The binder covers a surface of the DNA-binding protein HRm from Rhizobium meliloti that runs along a helix, around the glycine-rich loop at its end and onto neighboring strands. The binder is an antibody Fv, and residues are numbered sequentially along each chain. All structures and binding outcomes here come from computation, and none has been measured.

Target sequence: MNKNELVAAVADKAGLSKADASSAVDAVFETIQGELKNGGDIRLVGFGNFSVSRREASKGRNPSTGAEVDIPARNVPKFTAGKGLKDAVN

Starting design: VH: QVQLVQSGAEVKKPGASVKVSCKASGYTFTRHAINWMRQAPGQGLEWMGWIQVKKGWPTYADKFQGRVTFTLDTSISTAYMELSRLRSDDTAVYYCARETPSLTYALDYWGQGTLVTVSS VL: DVVMTQSPLSLPVTLGQPASISCRSSQSLVTFTGKNLLHWYLQKPGQSPQLLIYLASKRASGVPDRFSGSGSGTDFTLKISRVEAEDVGVYYCMQVLQVPYTFGQGTKLEIK

Predicted complex (target, then binder):
Amino acid sequence: MNKNELVAAVADKAGLSKADASSAVDAVFETIQGELKNGGDIRLVGFGNFSVSRREASKGRNPSTGAEVDIPARNVPKFTAGKGLKDAVN
Amino acid sequence: QVQLVQSGAEVKKPGASVKVSCKASGYTFTRHAINWMRQAPGQGLEWMGWIQVKKGWPTYADKFQGRVTFTLDTSISTAYMELSRLRSDDTAVYYCARETPSLTYALDYWGQGTLVTVSS
Amino acid sequence: DVVMTQSPLSLPVTLGQPASISCRSSQSLVTFTGKNLLHWYLQKPGQSPQLLIYLASKRASGVPDRFSGSGSGTDFTLKISRVEAEDVGVYYCMQVLQVPYTFGQGTKLEIK
């Protein structure tokens, strides 16, 4: 299922036009991204949690040469499934 | 009113470091990222990176990785940029700018700029 | 890195006449949600840059409606319907889709 198919399914389930469903789906993802950008999280009880963690600077290897390289610290977006979602697929 | 006030001009020798301050007022400091840019004399704008203010997590452009450090003092609503091992081609006006809290990543308010001159 | 290319780099314009500035990116700036992460800034002589247009087409607060932005993907245009003396300065486009964020070279608008 791609994004267009997801929008169509949401339109059908919610009784919305495809245009309105598309706008709503976009707004959900933009809201999540904005909250993560600003250092917050989104907790959907029973479904999961969207958050950001920090990976500290580290050392790695150039796979072509084997040489040690510095890997800079970075922010890593995460989704952690809640019990309800985990149970639903098992 | 939103305002970003930067520290004054500096003259440095090659190999030194400089630390530029950016004091914010008129808004909730922790709700907006701070971006840093520079502009060499007669040249265009260059993005150096940003710092996410709520958690104090910086992201640096690869070009500056290892030489630049972004820090904060949230008690006085101030962001800092420190650039080390200065070279003559680091001569530029350095800007801080506030990022909108939305997904646009637009820089809606800029500091007045800080001239850093690196000369031997 | 995403390369941003502006044209023209120098734009002399007669007062009251239209002006148009092109900005091209080396790759598409469209997000998953169909937004173009492209902004326009004006740096007036002796001033800091100021936000003019965001998301390719939306005017920032206080920006006169003679300014408009258009385009999508890799090709973007800033238009001024009637140039005024206060419009003098250097115009920059900026992409914010991919780190490092990058600016165009600037277009210097002057009154001739």
């Amino acid at each position: 299922m791609n994004k267009n198919e997801l929008v169509a399914a949401v339109a059908d389930k919610a009784g919305l036009s495809k245009a309105d469903a598309s706008s709503a789906v976009d707004a959900v993802f933009e809201t999540i991204q904005g909250e993560l950008k600003n250092g917050g999280d989104i907790r959907l009880v029973g479904f999961g949690n969207f958050s950001v963690s920090r990976r500290e600077a580290s050392k790695g290897r150039n796979p072509s040469t084997g040489a040690e390289v510095d890997i800079p610290a970075r922010n890593v977006p995460k989704f952690t499934a809640g019990k309800g979602l985990k149970d639903a697929v098992n | 009113q939103v305002q970003l006030v930067q520290s004054g001009a500096e003259v440095k020798k090659p190999g030194a470091s400089v630390k530029v301050s950016c004091k914010a007022s008129g808004y909730t400091f922790t709700r907006h990222a701070i971006n840093w840019m520079r502009q060499a004399p007669g040249q265009g704008l260059e993005w150096m990176g940003w710092i996410q203010v709520k958690k104090g997590w910086p992201t640096y452009a690869d070009k500056f990785q290892g030489r630049v450090t972004f820090t904060l003092d949230t008690s006085i609503s101030t962001a800092y940029m420190e650039l080390s091992r200065l070279r003559s081609d680091d001569t530029a006006v350095y800007y801080c700018a506030r990022e909108t809290p939305s997904l646009t990543y637009a820089l809606d308010y800029w500091g007045q700029g800080t001239l850093v001159t690196v000369s031997s | 890195d995403v390369v941003m290319t502006q044209s023209p780099l120098s734009l002399p314009v007669t007062l009251g006449q239209p002006a148009s500035i092109s900005c091209r990116s080396s790759q598409s700036l469209v997000t998953f949600t169909g937004k173009n992460l492209l902004h326009w800034y004006l740096q007036k002589p002796g001033q800091s840059p100021q936000l003019l247009i965001y998301l390719a087409s939306k005017r920032a607060s206080g920006v006169p409606d003679r300014f408009s932005g258009s385009g999508s993907g890799t090709d973007f245009t800033l238009k001024i319907s009637r140039v005024e003396a206060e419009d003098v300065g250097v115009y920059y486009c900026m992409q914010v889709l991919q780190v490092p964020y990058t600016f165009g070279q600037g277009t210097k608008l002057e009154i001739k």

Each mutant is made from the template, the best design so far, and is compared with it. Binder residues are marked heavy or light, and all other numbered residues belong to the target.

Heavy Trp57→Thr + light Phe32→Tyr is strongly disfavored by the calculation. In the template, the tryptophan lies across target Val52, Ser53, Arg54 and Asn75, while the phenylalanine rests on Phe29 and hydrogen-bonds to Lys3 through its backbone. The mutant cannot be placed reliably on the target. Loss of the broad indole ring is a plausible cause, but the two edits cannot be separated.

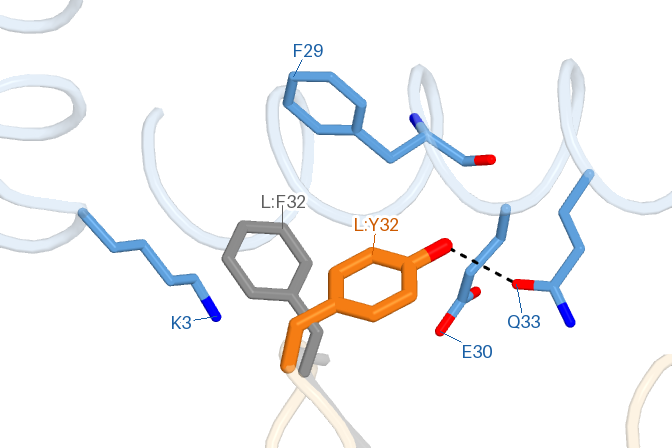
Light Phe32→Tyr is shown with the old side chain in gray, the new one in orange, and target Lys3, Phe29, Glu30 and Gln33 in blue. Here and below, any dashes link polar atoms that lie close in one sampled model; the discussion ignores those that don't recur across predictions.

Heavy Lys55→Leu + heavy Pro58→His is predicted to bind more weakly. Leucine still touches target Gly39 but cannot reproduce the lysine's hydrogen bond to that backbone. Histidine keeps the main-chain bond to Arg54 and adds one from its side chain, which apparently does not compensate. Heavy Trp50 also loses contact with target Lys37.

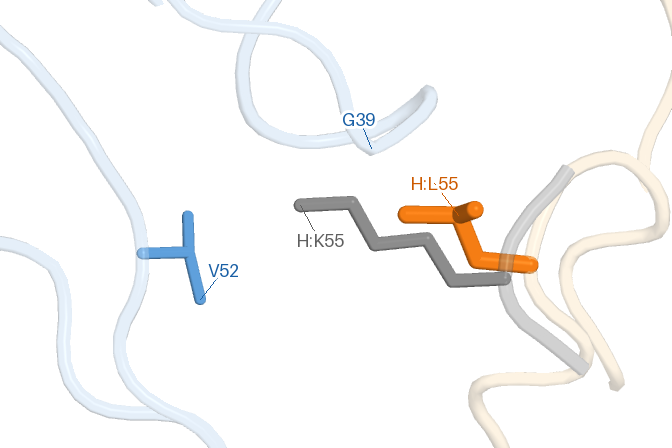
Heavy Lys55→Leu is shown with target Gly39 and Val52.

Predicted affinity is lower for light Phe32→Asp + light Thr33→Tyr. Aspartate makes no lasting contact. Tyrosine takes over the packing against target Phe29 but gives up the threonine's hold on Asp26 and Glu30. A new negative charge near this acidic patch may add to the cost.

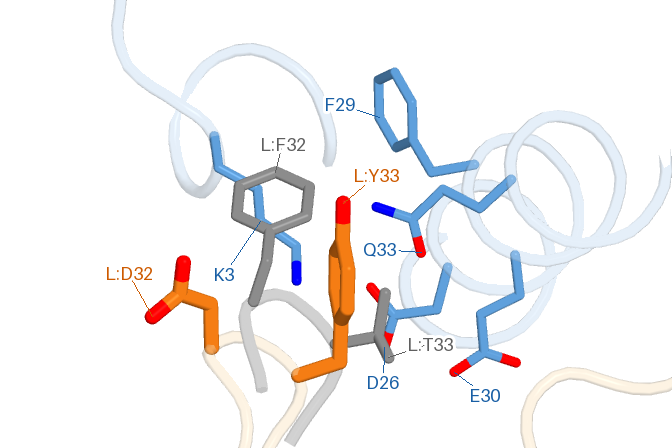
Light Phe32→Asp + light Thr33→Tyr appears beside target Lys3, Asp26, Phe29 and Glu30.

Heavy Ala33→Leu + heavy Gln52→Val gives a large predicted gain and becomes the template. The alanine in CDR-H1 only grazes target Lys37, whereas leucine packs against both Lys37 and Asn38. Valine keeps the glutamine's contact with Asn38. New hydrogen bonds link the heavy His32 backbone to target Asn38 and light Tyr101 to target Lys37, although some contacts with Gly39 disappear. The pair probably makes a snugger nonpolar seat for the end of the helix.

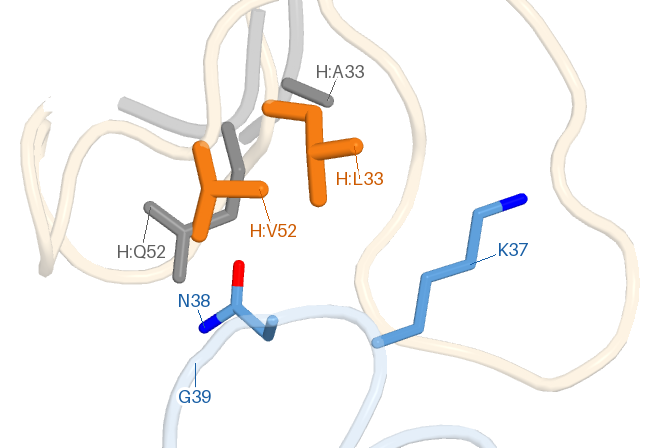
Heavy Ala33→Leu + heavy Gln52→Val is drawn with target Lys37, Asn38 and Gly39.

Light Thr33→Asn is inferior by the score. Asparagine retains the contact with target Asp26 and the hydrogen bond to Glu30, but no longer packs against Glu30. It also bonds to Lys3, while the backbone of light Phe32 loses its own bond to that lysine. The longer amide may fit this stretch of CDR-L1 less well than compact, branched threonine.

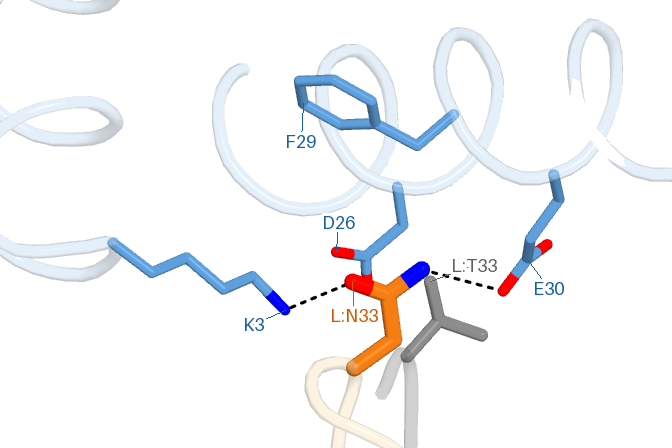
Light Thr33→Asn is shown with target Lys3, Asp26, Phe29 and Glu30.

Heavy Pro101→Ala + light Thr31→Ser leaves predicted affinity about the same. The proline only brushes target Gly34 and the alanine only brushes Asn38, while light residue 31 has no stable contact in either form. There seems to be little at stake in this exchange.

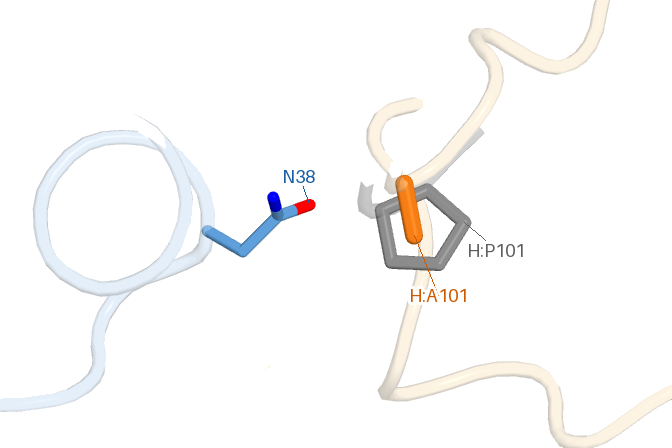
Heavy Pro101→Ala appears beside target Asn38.

Heavy Tyr105→Glu is roughly level with the template by the score. Tyrosine hydrogen-bonds to target Gln33 and lies against Lys37. Glutamate stays against Lys37 and forms a salt bridge with it, but loses the Gln33 bond. The trade appears even, perhaps because heavy Glu99 already pairs with that lysine.

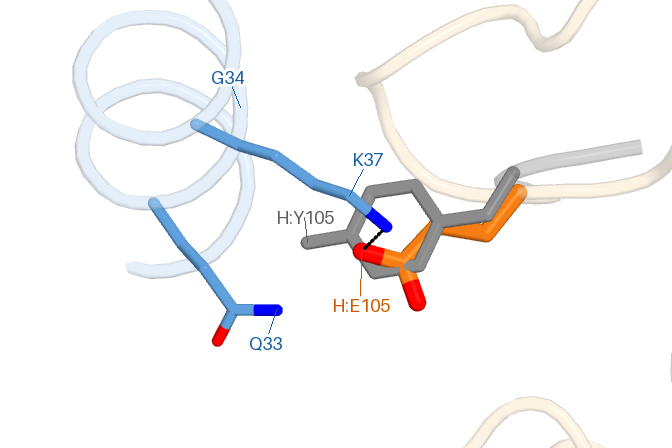
Heavy Tyr105→Glu is drawn with target Gln33, Gly34 and Lys37.

The calculation has no clear preference between heavy Lys54→Arg + heavy Leu103→Lys and the template. Arginine exchanges a contact with target Gly40 for a salt bridge to Glu35. In CDR-H3, the leucine's packing against Glu30 is lost, and the new lysine finds no steady partner. These effects may cancel, or both may be small.

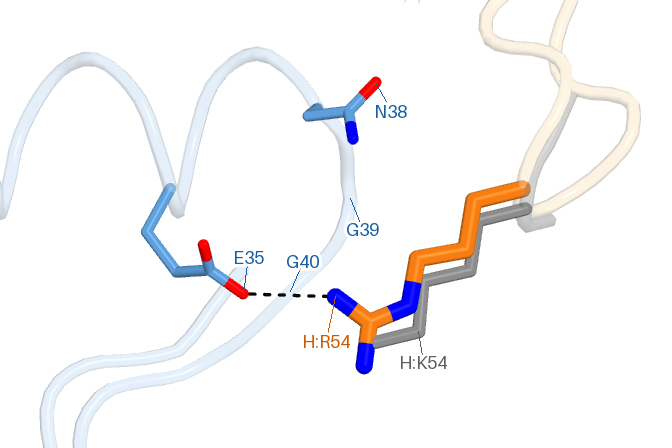
Heavy Lys54→Arg is shown with target Glu35, Asn38, Gly39 and Gly40.

Heavy Pro101→Tyr + light Thr33→Asn brings a predicted loss. Tyrosine reaches further than proline, bonding to target Glu35 and touching Asn38. Asparagine keeps the threonine's contacts and adds hydrogen bonds to Lys3 and the Asp26 backbone. However, the backbones of heavy Arg31 and heavy His32 let go of target Asn38. Since the asparagine edit is also disfavored alone, the tyrosine need not be responsible.

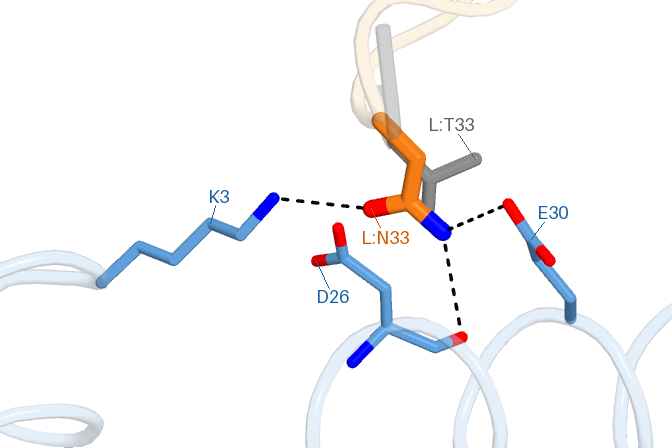
Light Thr33→Asn appears beside target Lys3, Asp26 and Glu30.

Heavy Thr100→Asn + heavy Pro101→Ala is predicted to bind more tightly, and both edits join the template. The alanine and heavy Tyr105 now settle against target Gly34, whose lack of a side chain allows a close approach. Heavy residue 100 does not reliably reach the target before or after. Because the same alanine makes little difference in its earlier pairing, the asparagine may help indirectly by shaping CDR-H3, though it is not tested alone.

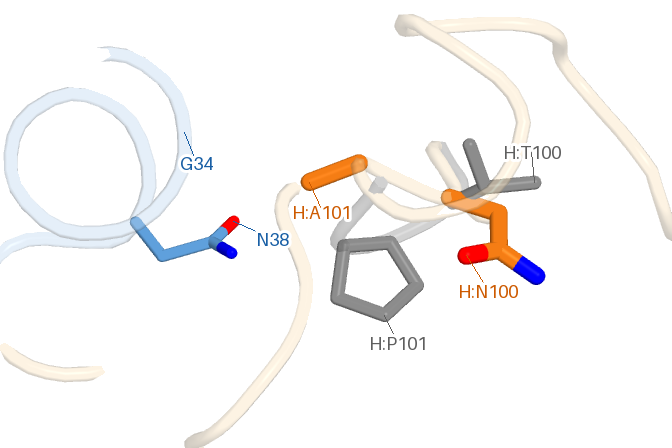
Heavy Thr100→Asn + heavy Pro101→Ala is drawn with target Gly34 and Asn38.

With light Lys35→Gln, predicted affinity is essentially unchanged. The salt bridge to target Glu30 gives way to simple packing against the same residue. This suggests that the charge pair adds little net benefit, as is common where water competes for both partners.

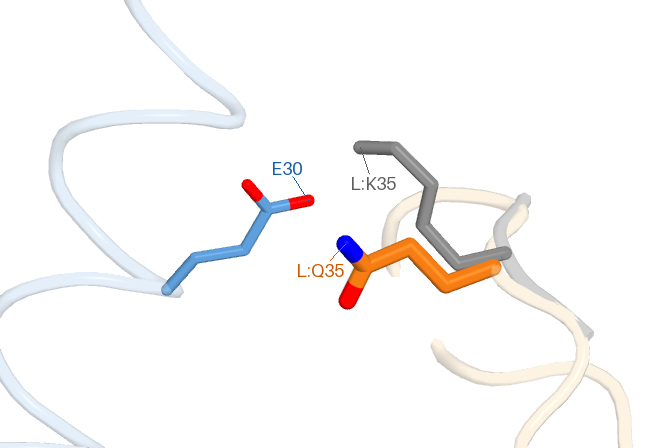
Light Lys35→Gln is shown with target Glu30.

Heavy Ser102→Thr + light Ala60→Phe is neither favored nor disfavored by the calculation. Neither position engages the target consistently with its old or new side chain, which probably explains why even a bulky phenylalanine is tolerated.

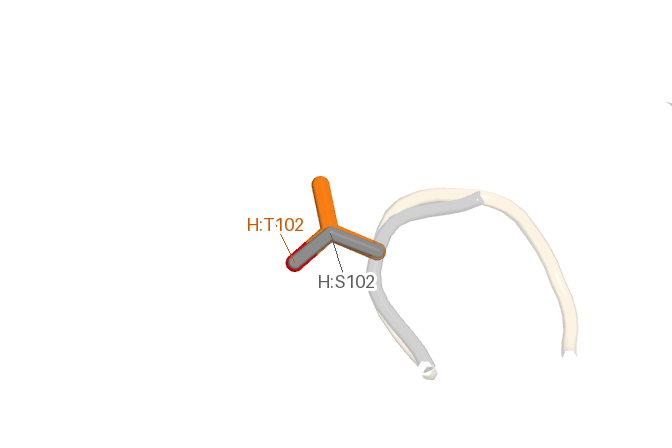
Heavy Ser102→Thr is shown with no target residue near enough to draw.

Heavy Trp50→Tyr + heavy Pro58→Asp is predicted to bind about as tightly as the template. Tryptophan sits against target Lys37, which the smaller tyrosine hardly reaches, and heavy Leu33 also loses touch with that lysine. Aspartate preserves the proline's backbone bond to Arg54 and adds a salt bridge, which may offset the lost packing.

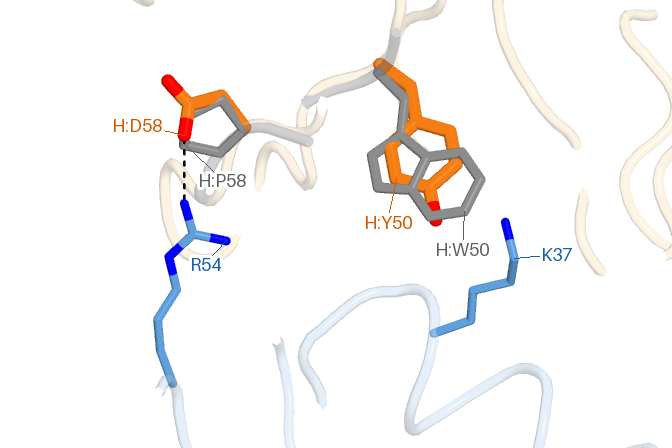
Heavy Trp50→Tyr + heavy Pro58→Asp is drawn with target Lys37 and Arg54.

Heavy Thr104→Leu has slightly higher predicted affinity and is carried forward. Threonine has no regular partner on the target, but the longer leucine reaches Glu30, and heavy Tyr105 gains packing against target Gln33. Covering the nonpolar stem of the glutamate may account for the small benefit.

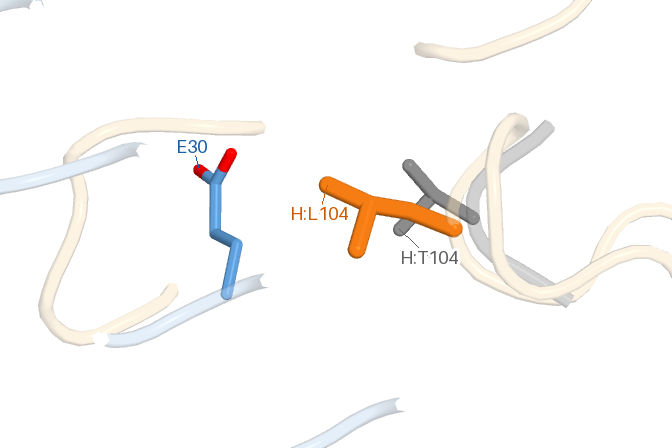
Heavy Thr104→Leu appears beside target Glu30.

Heavy Trp57→Asn is disfavored by the calculation. Tryptophan spans target Val52, Ser53, Arg54 and Asn75, whereas asparagine meets only Arg54. A small polar amide probably cannot cover these strands as the flat indole ring does.

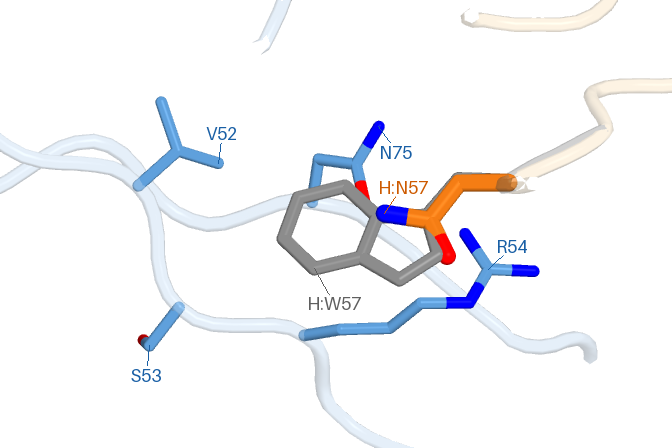
Heavy Trp57→Asn is shown with target Val52, Ser53, Arg54 and Asn75.

The best design overall carries Ala33→Leu + Gln52→Val + Thr100→Asn + Pro101→Ala + Thr104→Leu, all in the heavy chain, and is predicted to bind much more tightly than the starting design.

Final design: VH: QVQLVQSGAEVKKPGASVKVSCKASGYTFTRHLINWMRQAPGQGLEWMGWIVVKKGWPTYADKFQGRVTFTLDTSISTAYMELSRLRSDDTAVYYCARENASLLYALDYWGQGTLVTVSS VL: DVVMTQSPLSLPVTLGQPASISCRSSQSLVTFTGKNLLHWYLQKPGQSPQLLIYLASKRASGVPDRFSGSGSGTDFTLKISRVEAEDVGVYYCMQVLQVPYTFGQGTKLEIK

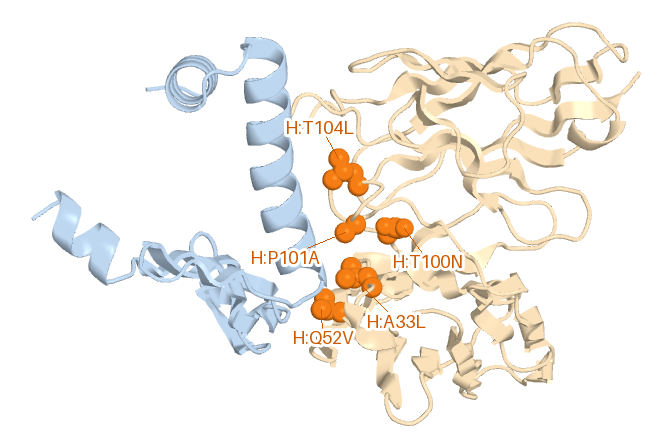
The whole final complex is shown with the target in pale blue, the binder in pale orange, and the side chains that differ from the start as orange spheres.

The predictions favor a binder that encloses target Lys37 and Asn38 with nonpolar side chains, here heavy Leu33, heavy Trp50 and heavy Val52, while heavy Glu99 and light Tyr101 meet the lysine's charged tip. They also favor a broad aromatic ring at heavy 57 over the strands. Along the helix, they prefer a small alanine at heavy 101 together with asparagine at heavy 100 and, slightly, leucine at heavy 104. An aromatic ring at light 32 against target Phe29 and a compact threonine at light 33 against Asp26 and Glu30 complete the preferred surface.

The changes to avoid are shrinking heavy Trp57, enlarging light Thr33 and, on the weaker evidence of paired edits, replacing light Phe32 or heavy Lys55. Extra salt bridges and hydrogen bonds are no guarantee of a predicted gain, and closer packing appears to be the better guide on this target.